The binder covers a patch of strands, loops and a short helical stretch on a HIT domain-containing protein from Burkholderiales, where aromatic and aliphatic side chains lie among polar ones.

Target sequence: MHMHIVPRYYVQSTEDHEFLRADGEGGVDYAPLIVNASPFTSPEAAADAVQDHCGGQGVVFRCYELEGS

Starting design, an 87-residue minibinder: SVKKIIEQIRTFLADPNLSEEEIMNFVGDLYEALKGMSKDDIKKFLFEVMGVSSVKEAQLKYKEGIRKGDSPAEGSIIVLMIRLIAQ

All structures and binding changes here are computed predictions, unconfirmed by measurement. Each candidate adds one binder mutation to the best design so far, and only improvements are carried forward.

Where does the V27L candidate stand relative to the starting design? Behind it in predicted binding. Binder Val27, in helix 2, rests against target Ile5. Leucine also reaches target Tyr64, and binder Lys63 gains target Phe19, so the contacts do not explain the setback.

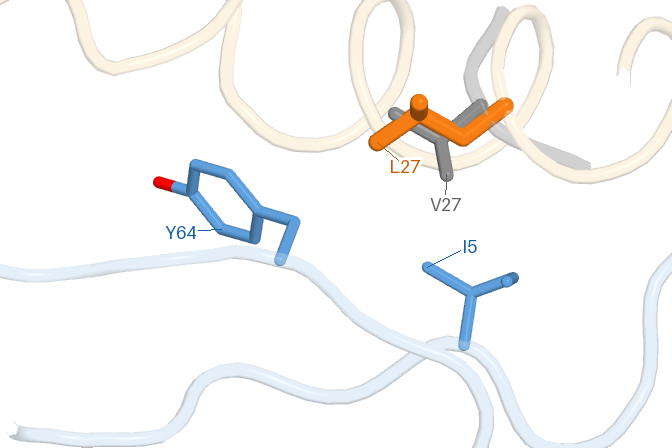
V27L beside target Ile5 and Tyr64, with the old side chain gray, the new one orange and target residues blue. In every panel, a dashed line is a polar contact in that particular model; the text follows the consensus of the predictions, so the two can differ.

How would V79L change engagement with the target? It strengthens predicted engagement and is carried forward. This helix 5 position keeps target Ile34 and trades target Cys63 for Tyr10, whose ring may suit leucine's longer reach. Elsewhere, binder Lys63 gains target Phe19 and a hydrogen bond to the target's Pro32 backbone, while binder Tyr31 leaves target Met3.

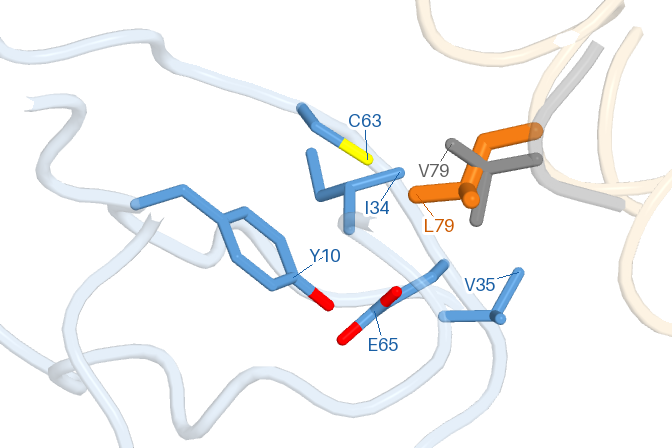
V79L with target Tyr10, Ile34 and Cys63.

What does Q59H do to affinity? It probably reduces predicted affinity. Binder Gln59, in helix 4, lies against target Leu33, and histidine adds target Val35. The extra contact brings no apparent benefit.

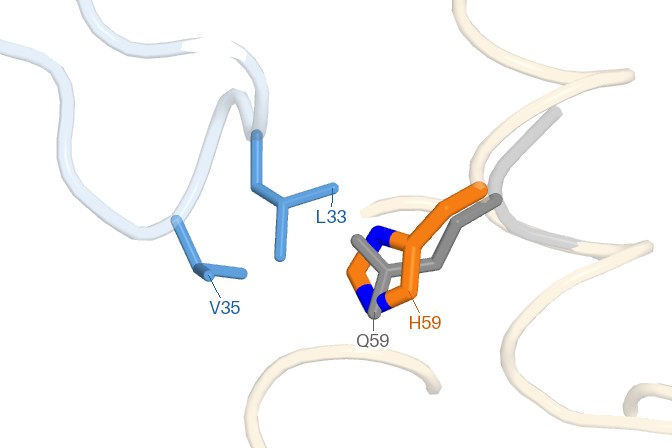
Q59H with target Leu33 and Val35.

If E20R were the only difference from the best design so far, would binding remain the same? No, it is predicted to drop sharply. Binder Glu20, in helix 2, touches target Tyr64 and hydrogen bonds to it. Arginine keeps the contact but loses the bond, a possible cost in this design, although binder Glu64 gains a hydrogen bond to target His17.

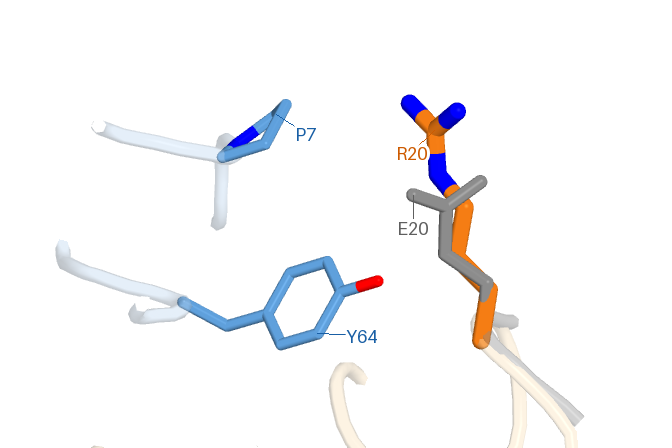
E20R with target Pro7 and Tyr64.

Does binding rise after R83W? No, modelled binding falls steeply. Binder Arg83, in helix 5, forms a hydrogen bond with target Tyr10, a salt bridge with target Glu65 and a contact with target Val35. The tryptophan candidate cannot be placed reliably, but a bulky, neutral ring could not supply that salt bridge.

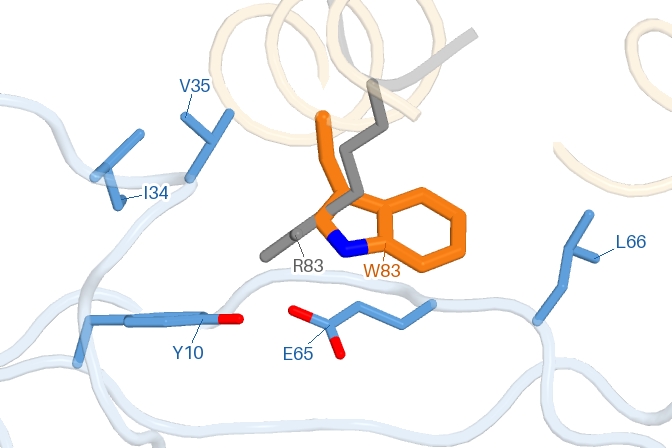
R83W with target Tyr10, Val35 and Glu65.

How does the Y62L candidate bind compared with the best design so far? More tightly, by prediction, so Y62L joins V79L. Binder Tyr62, in helix 4, presses on target Ile34, which leucine only grazes. The contacts do not account for the gain, though a smaller hydrophobic residue may fit more easily.

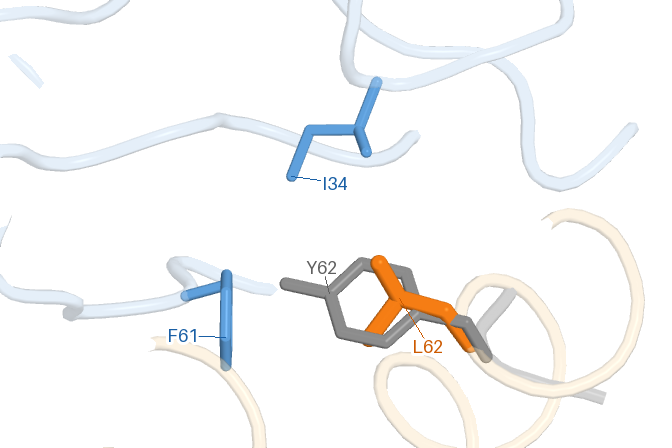
Y62L with target Ile34 and Phe61.

Where does L79A stand against the best design so far? Behind it in computed binding. Binder Leu79 sits against target Tyr10 and Ile34, whereas alanine hardly reaches target Ile34 and Cys63. Contacts also shift elsewhere, with gains on binder helix 2 and losses at binder Arg67, Pro72 and Ile82. Leucine's advantage over both valine and alanine suggests that this site rewards hydrophobic reach.

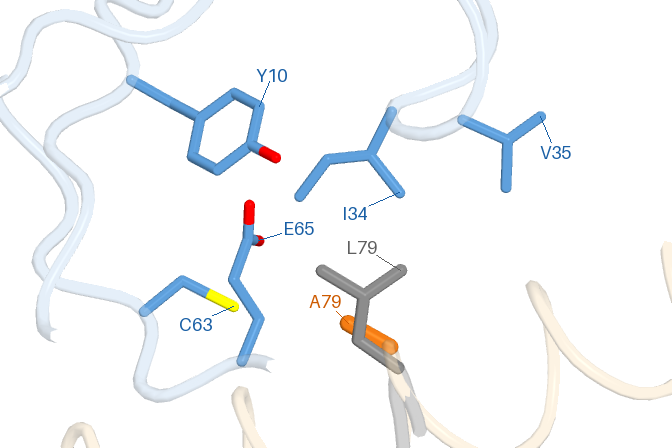
L79A with target Tyr10, Ile34 and Cys63.

How would Q59E alter engagement? It leaves predicted engagement about unchanged. Binder Gln59 now touches target Leu33 and Val35, and so does glutamate. The two have similar shapes, and the added charge seems tolerated.

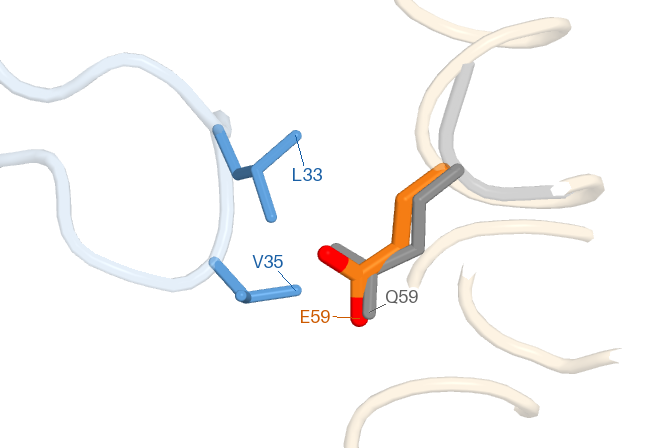
Q59E with target Leu33 and Val35.

What does I23K do to affinity? It greatly reduces expected affinity. Binder Ile23, in helix 2, leans on target Tyr64, while lysine finds no lasting partner. Binder Val27 picks up that tyrosine, and binder Pro72 loses target Arg62. A flexible, charged side chain is probably a poor substitute for hydrophobic cover on the ring.

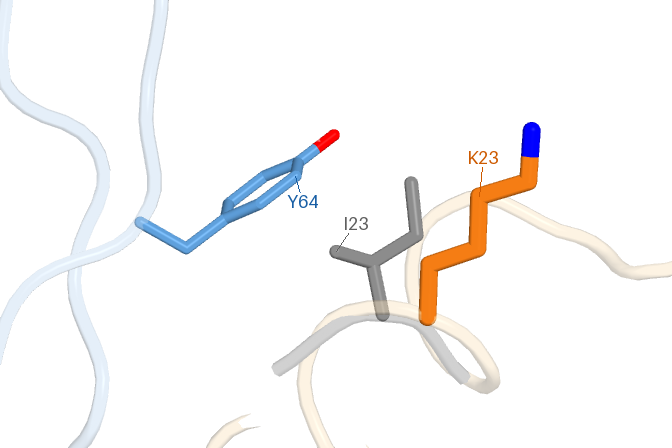
I23K with target Tyr64.

With K63D as the only change, would binding stay the same? No, it is predicted to decrease. Binder Lys63, in helix 4, lies along target His17 and Phe19, hydrogen bonds to the target's Pro32 backbone, and bonds to target Gln12 through its own backbone. Aspartate retains only the phenylalanine contact, and binder Arg67 also loses a backbone hydrogen bond to target Gln12. Lysine's length and donor group both seem useful.

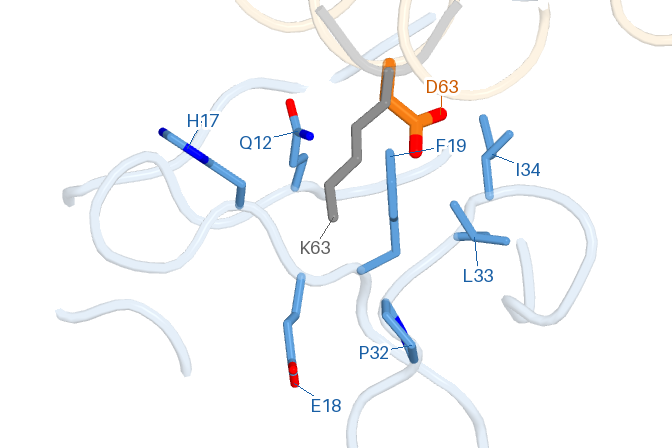
K63D with target Gln12, His17, Phe19 and Pro32.

Does binding rise after N25V? No, predicted binding stays roughly flat. Neither asparagine nor valine at this helix 2 position holds a stable contact with the target, which may be why polarity matters little.

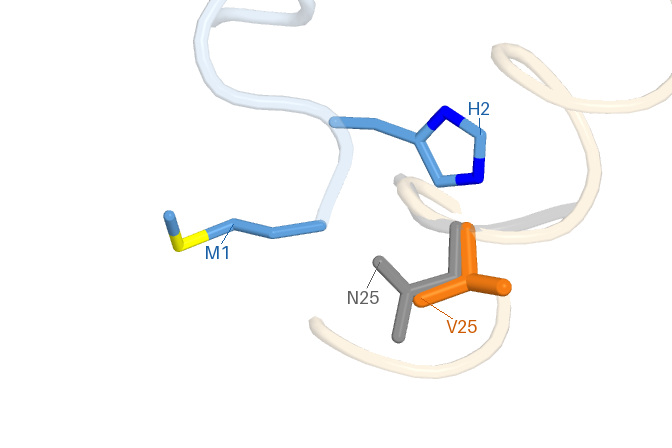
N25V with target Met1 and His2.

How does the S76L candidate bind compared with the best design so far? Far more weakly, as modelled. Binder Ser76, in helix 5, nestles against target Tyr64 and hydrogen bonds to its backbone. Leucine lacks the hydroxyl and probably crowds this close approach, although its complex is too uncertain to show how.

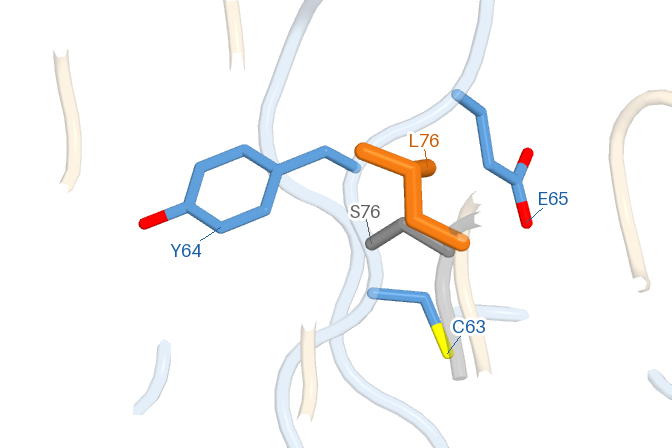
S76L with target Cys63, Tyr64 and Glu65.

Where does V27I stand relative to the best design so far? About level in predicted binding. Both side chains contact target Ile5. Isoleucine shares valine's branching next to the backbone, which might explain why it is tolerated where leucine is not.

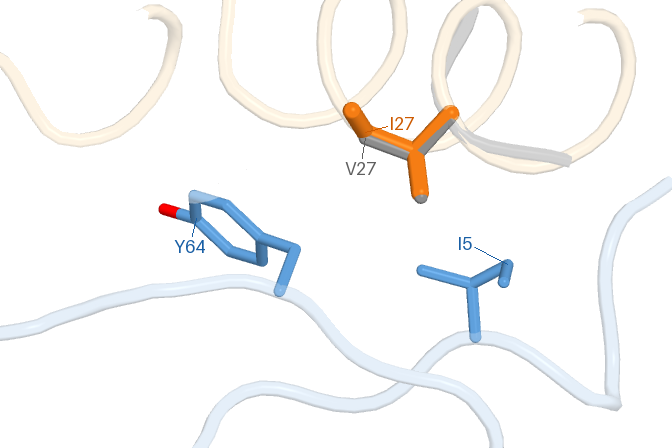
V27I with target Ile5 and Tyr64.

How would M24K affect engagement? Computed engagement hardly changes. Binder Met24, in helix 2, spans target Ile5 and Tyr64, and lysine keeps both, presumably through its hydrocarbon stem. Binder Arg83 gains contact with target Val35 but also nears the like charge of target Arg8.

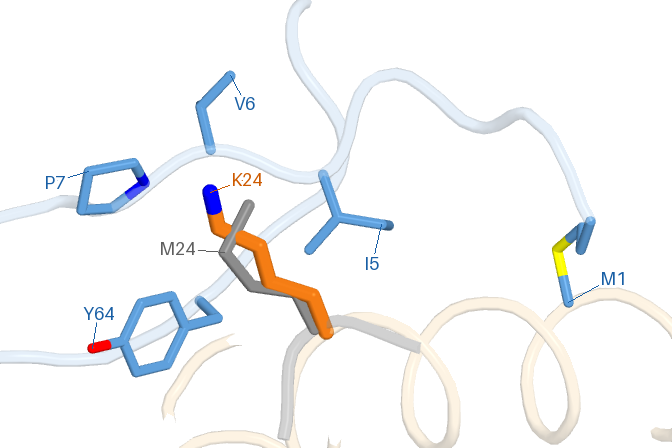
M24K with target Ile5 and Tyr64.

What does L62A do to affinity? It cuts predicted affinity severely. Binder Leu62 only brushes target Ile34, and alanine makes no consistent contact. So small a loss does not explain so large an effect; leucine may help support the binder's own helices.

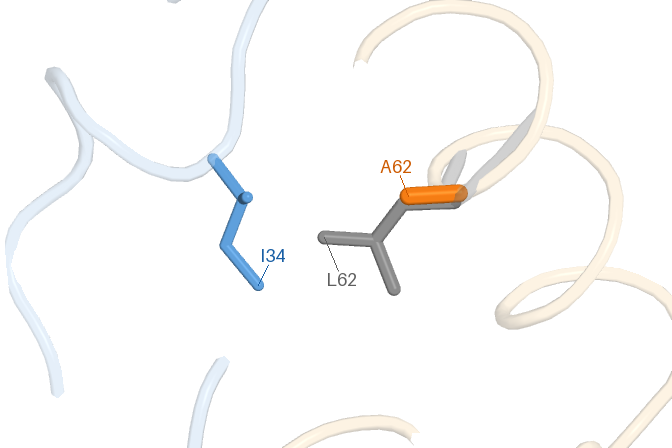
L62A with target Ile34.

If E20R is applied now that Y62L is present, does binding remain the same? Yes, predicted binding is about the same. Arginine again touches target Tyr64 without glutamate's hydrogen bond, so losing that bond cannot alone explain the earlier drop. The two E20R candidates differ only at binder position 62, and the contacts do not reveal why that matters.

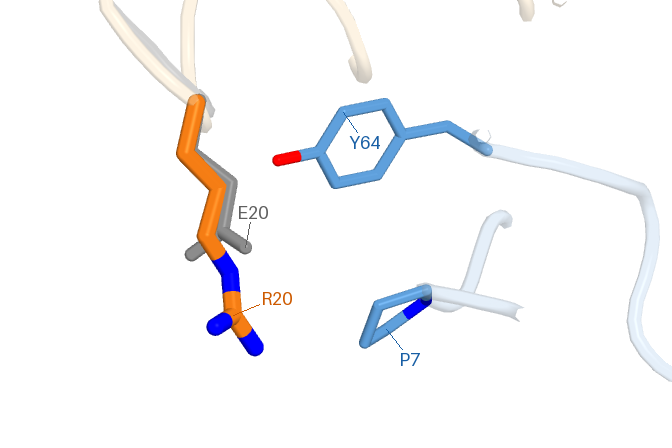
E20R beside target Pro7 and Tyr64.

Does binding rise after R83T? No, it is expected to fall. Threonine gives up binder Arg83's salt bridge to target Glu65 and its hydrogen bonds to the target's Tyr10 and Val35 backbone. Binder Pro72 also leaves target Tyr64. With both a small and a large neutral replacement faring poorly, arginine's charge and reach appear important.

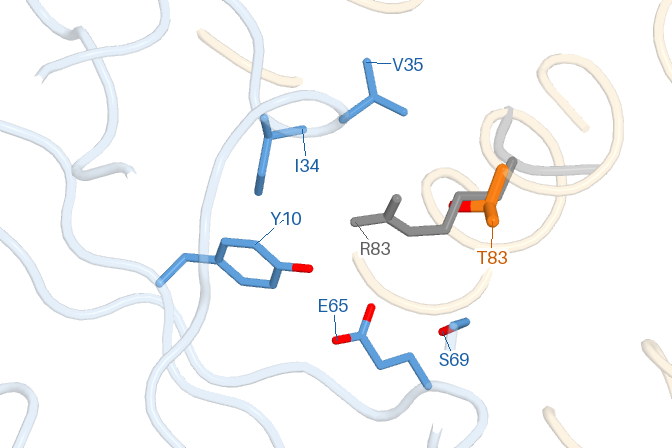
R83T with target Tyr10, Val35 and Glu65.

How does the D70I candidate bind compared with the best design so far? It is predicted to bind more tightly, and the mutation is kept. Binder Asp70, in a loop, scarcely meets target Phe61, whereas isoleucine settles against it. A hydrophobic side chain likely suits that ring better than a carboxylate, and the gain comes despite binder Arg83 losing its hydrogen bond to the target's Val35 backbone.

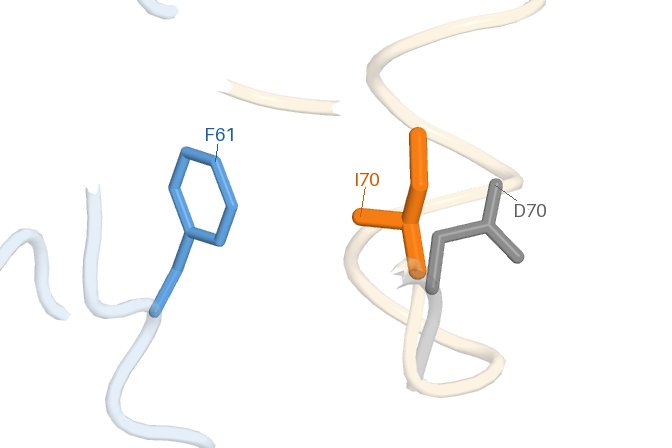
D70I with target Phe61.

Where does N25D stand against the best design so far? Roughly level in modelled binding. Like asparagine and valine, aspartate at binder position 25 forms no persistent target contact.

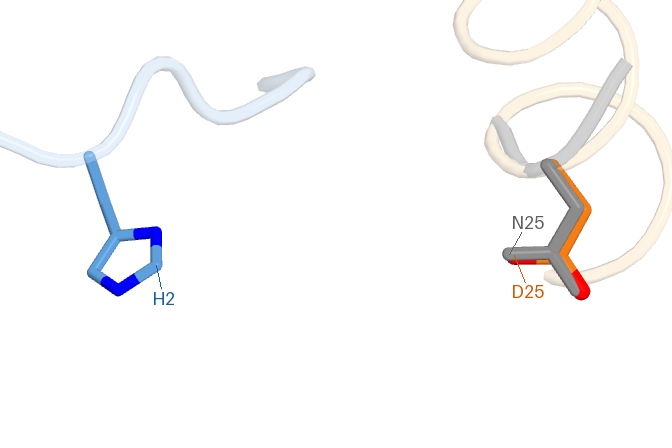
N25D with target His2.

The best design overall is Y62L/D70I/V79L, predicted to bind far better than the start, with a confidently modelled interface.

Final sequence: SVKKIIEQIRTFLADPNLSEEEIMNFVGDLYEALKGMSKDDIKKFLFEVMGVSSVKEAQLKLKEGIRKGISPAEGSIILLMIRLIAQ

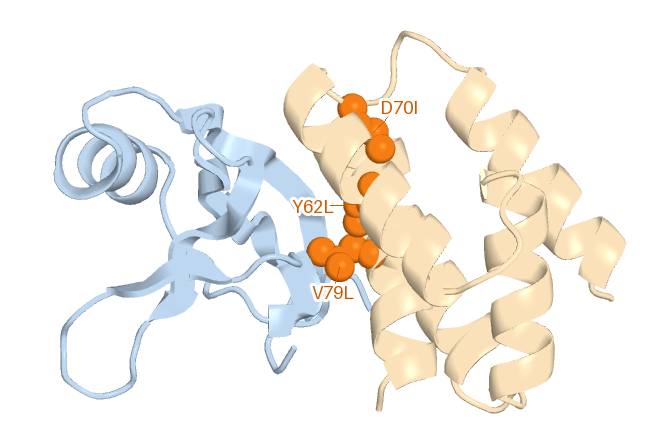
The final complex, with the target pale blue, the binder pale orange and the Y62L/D70I/V79L side chains as orange spheres.

Against this target, the predictions favor hydrophobic side chains of the right size: binder Ile23 on target Tyr64, binder Ile70 on target Phe61, and binder Leu79 on target Tyr10 and Ile34. Binder position 62 prefers leucine to tyrosine or alanine, and position 27 suits valine or isoleucine.

They also favor keeping three polar anchors: binder Ser76 at the backbone of target Tyr64, binder Lys63 reaching along target His17 and Phe19 to the Pro32 backbone, and binder Arg83 joining target Tyr10 and Glu65.

On the binder, the predictions tolerate valine or aspartate at 25, lysine at 24 and glutamate at 59, while arginine at 20 depends on the surrounding design. They argue against lysine at 23, leucine at 27 or 76, alanine at 62 or 79, aspartate at 63, tryptophan or threonine at 83, and probably histidine at 59.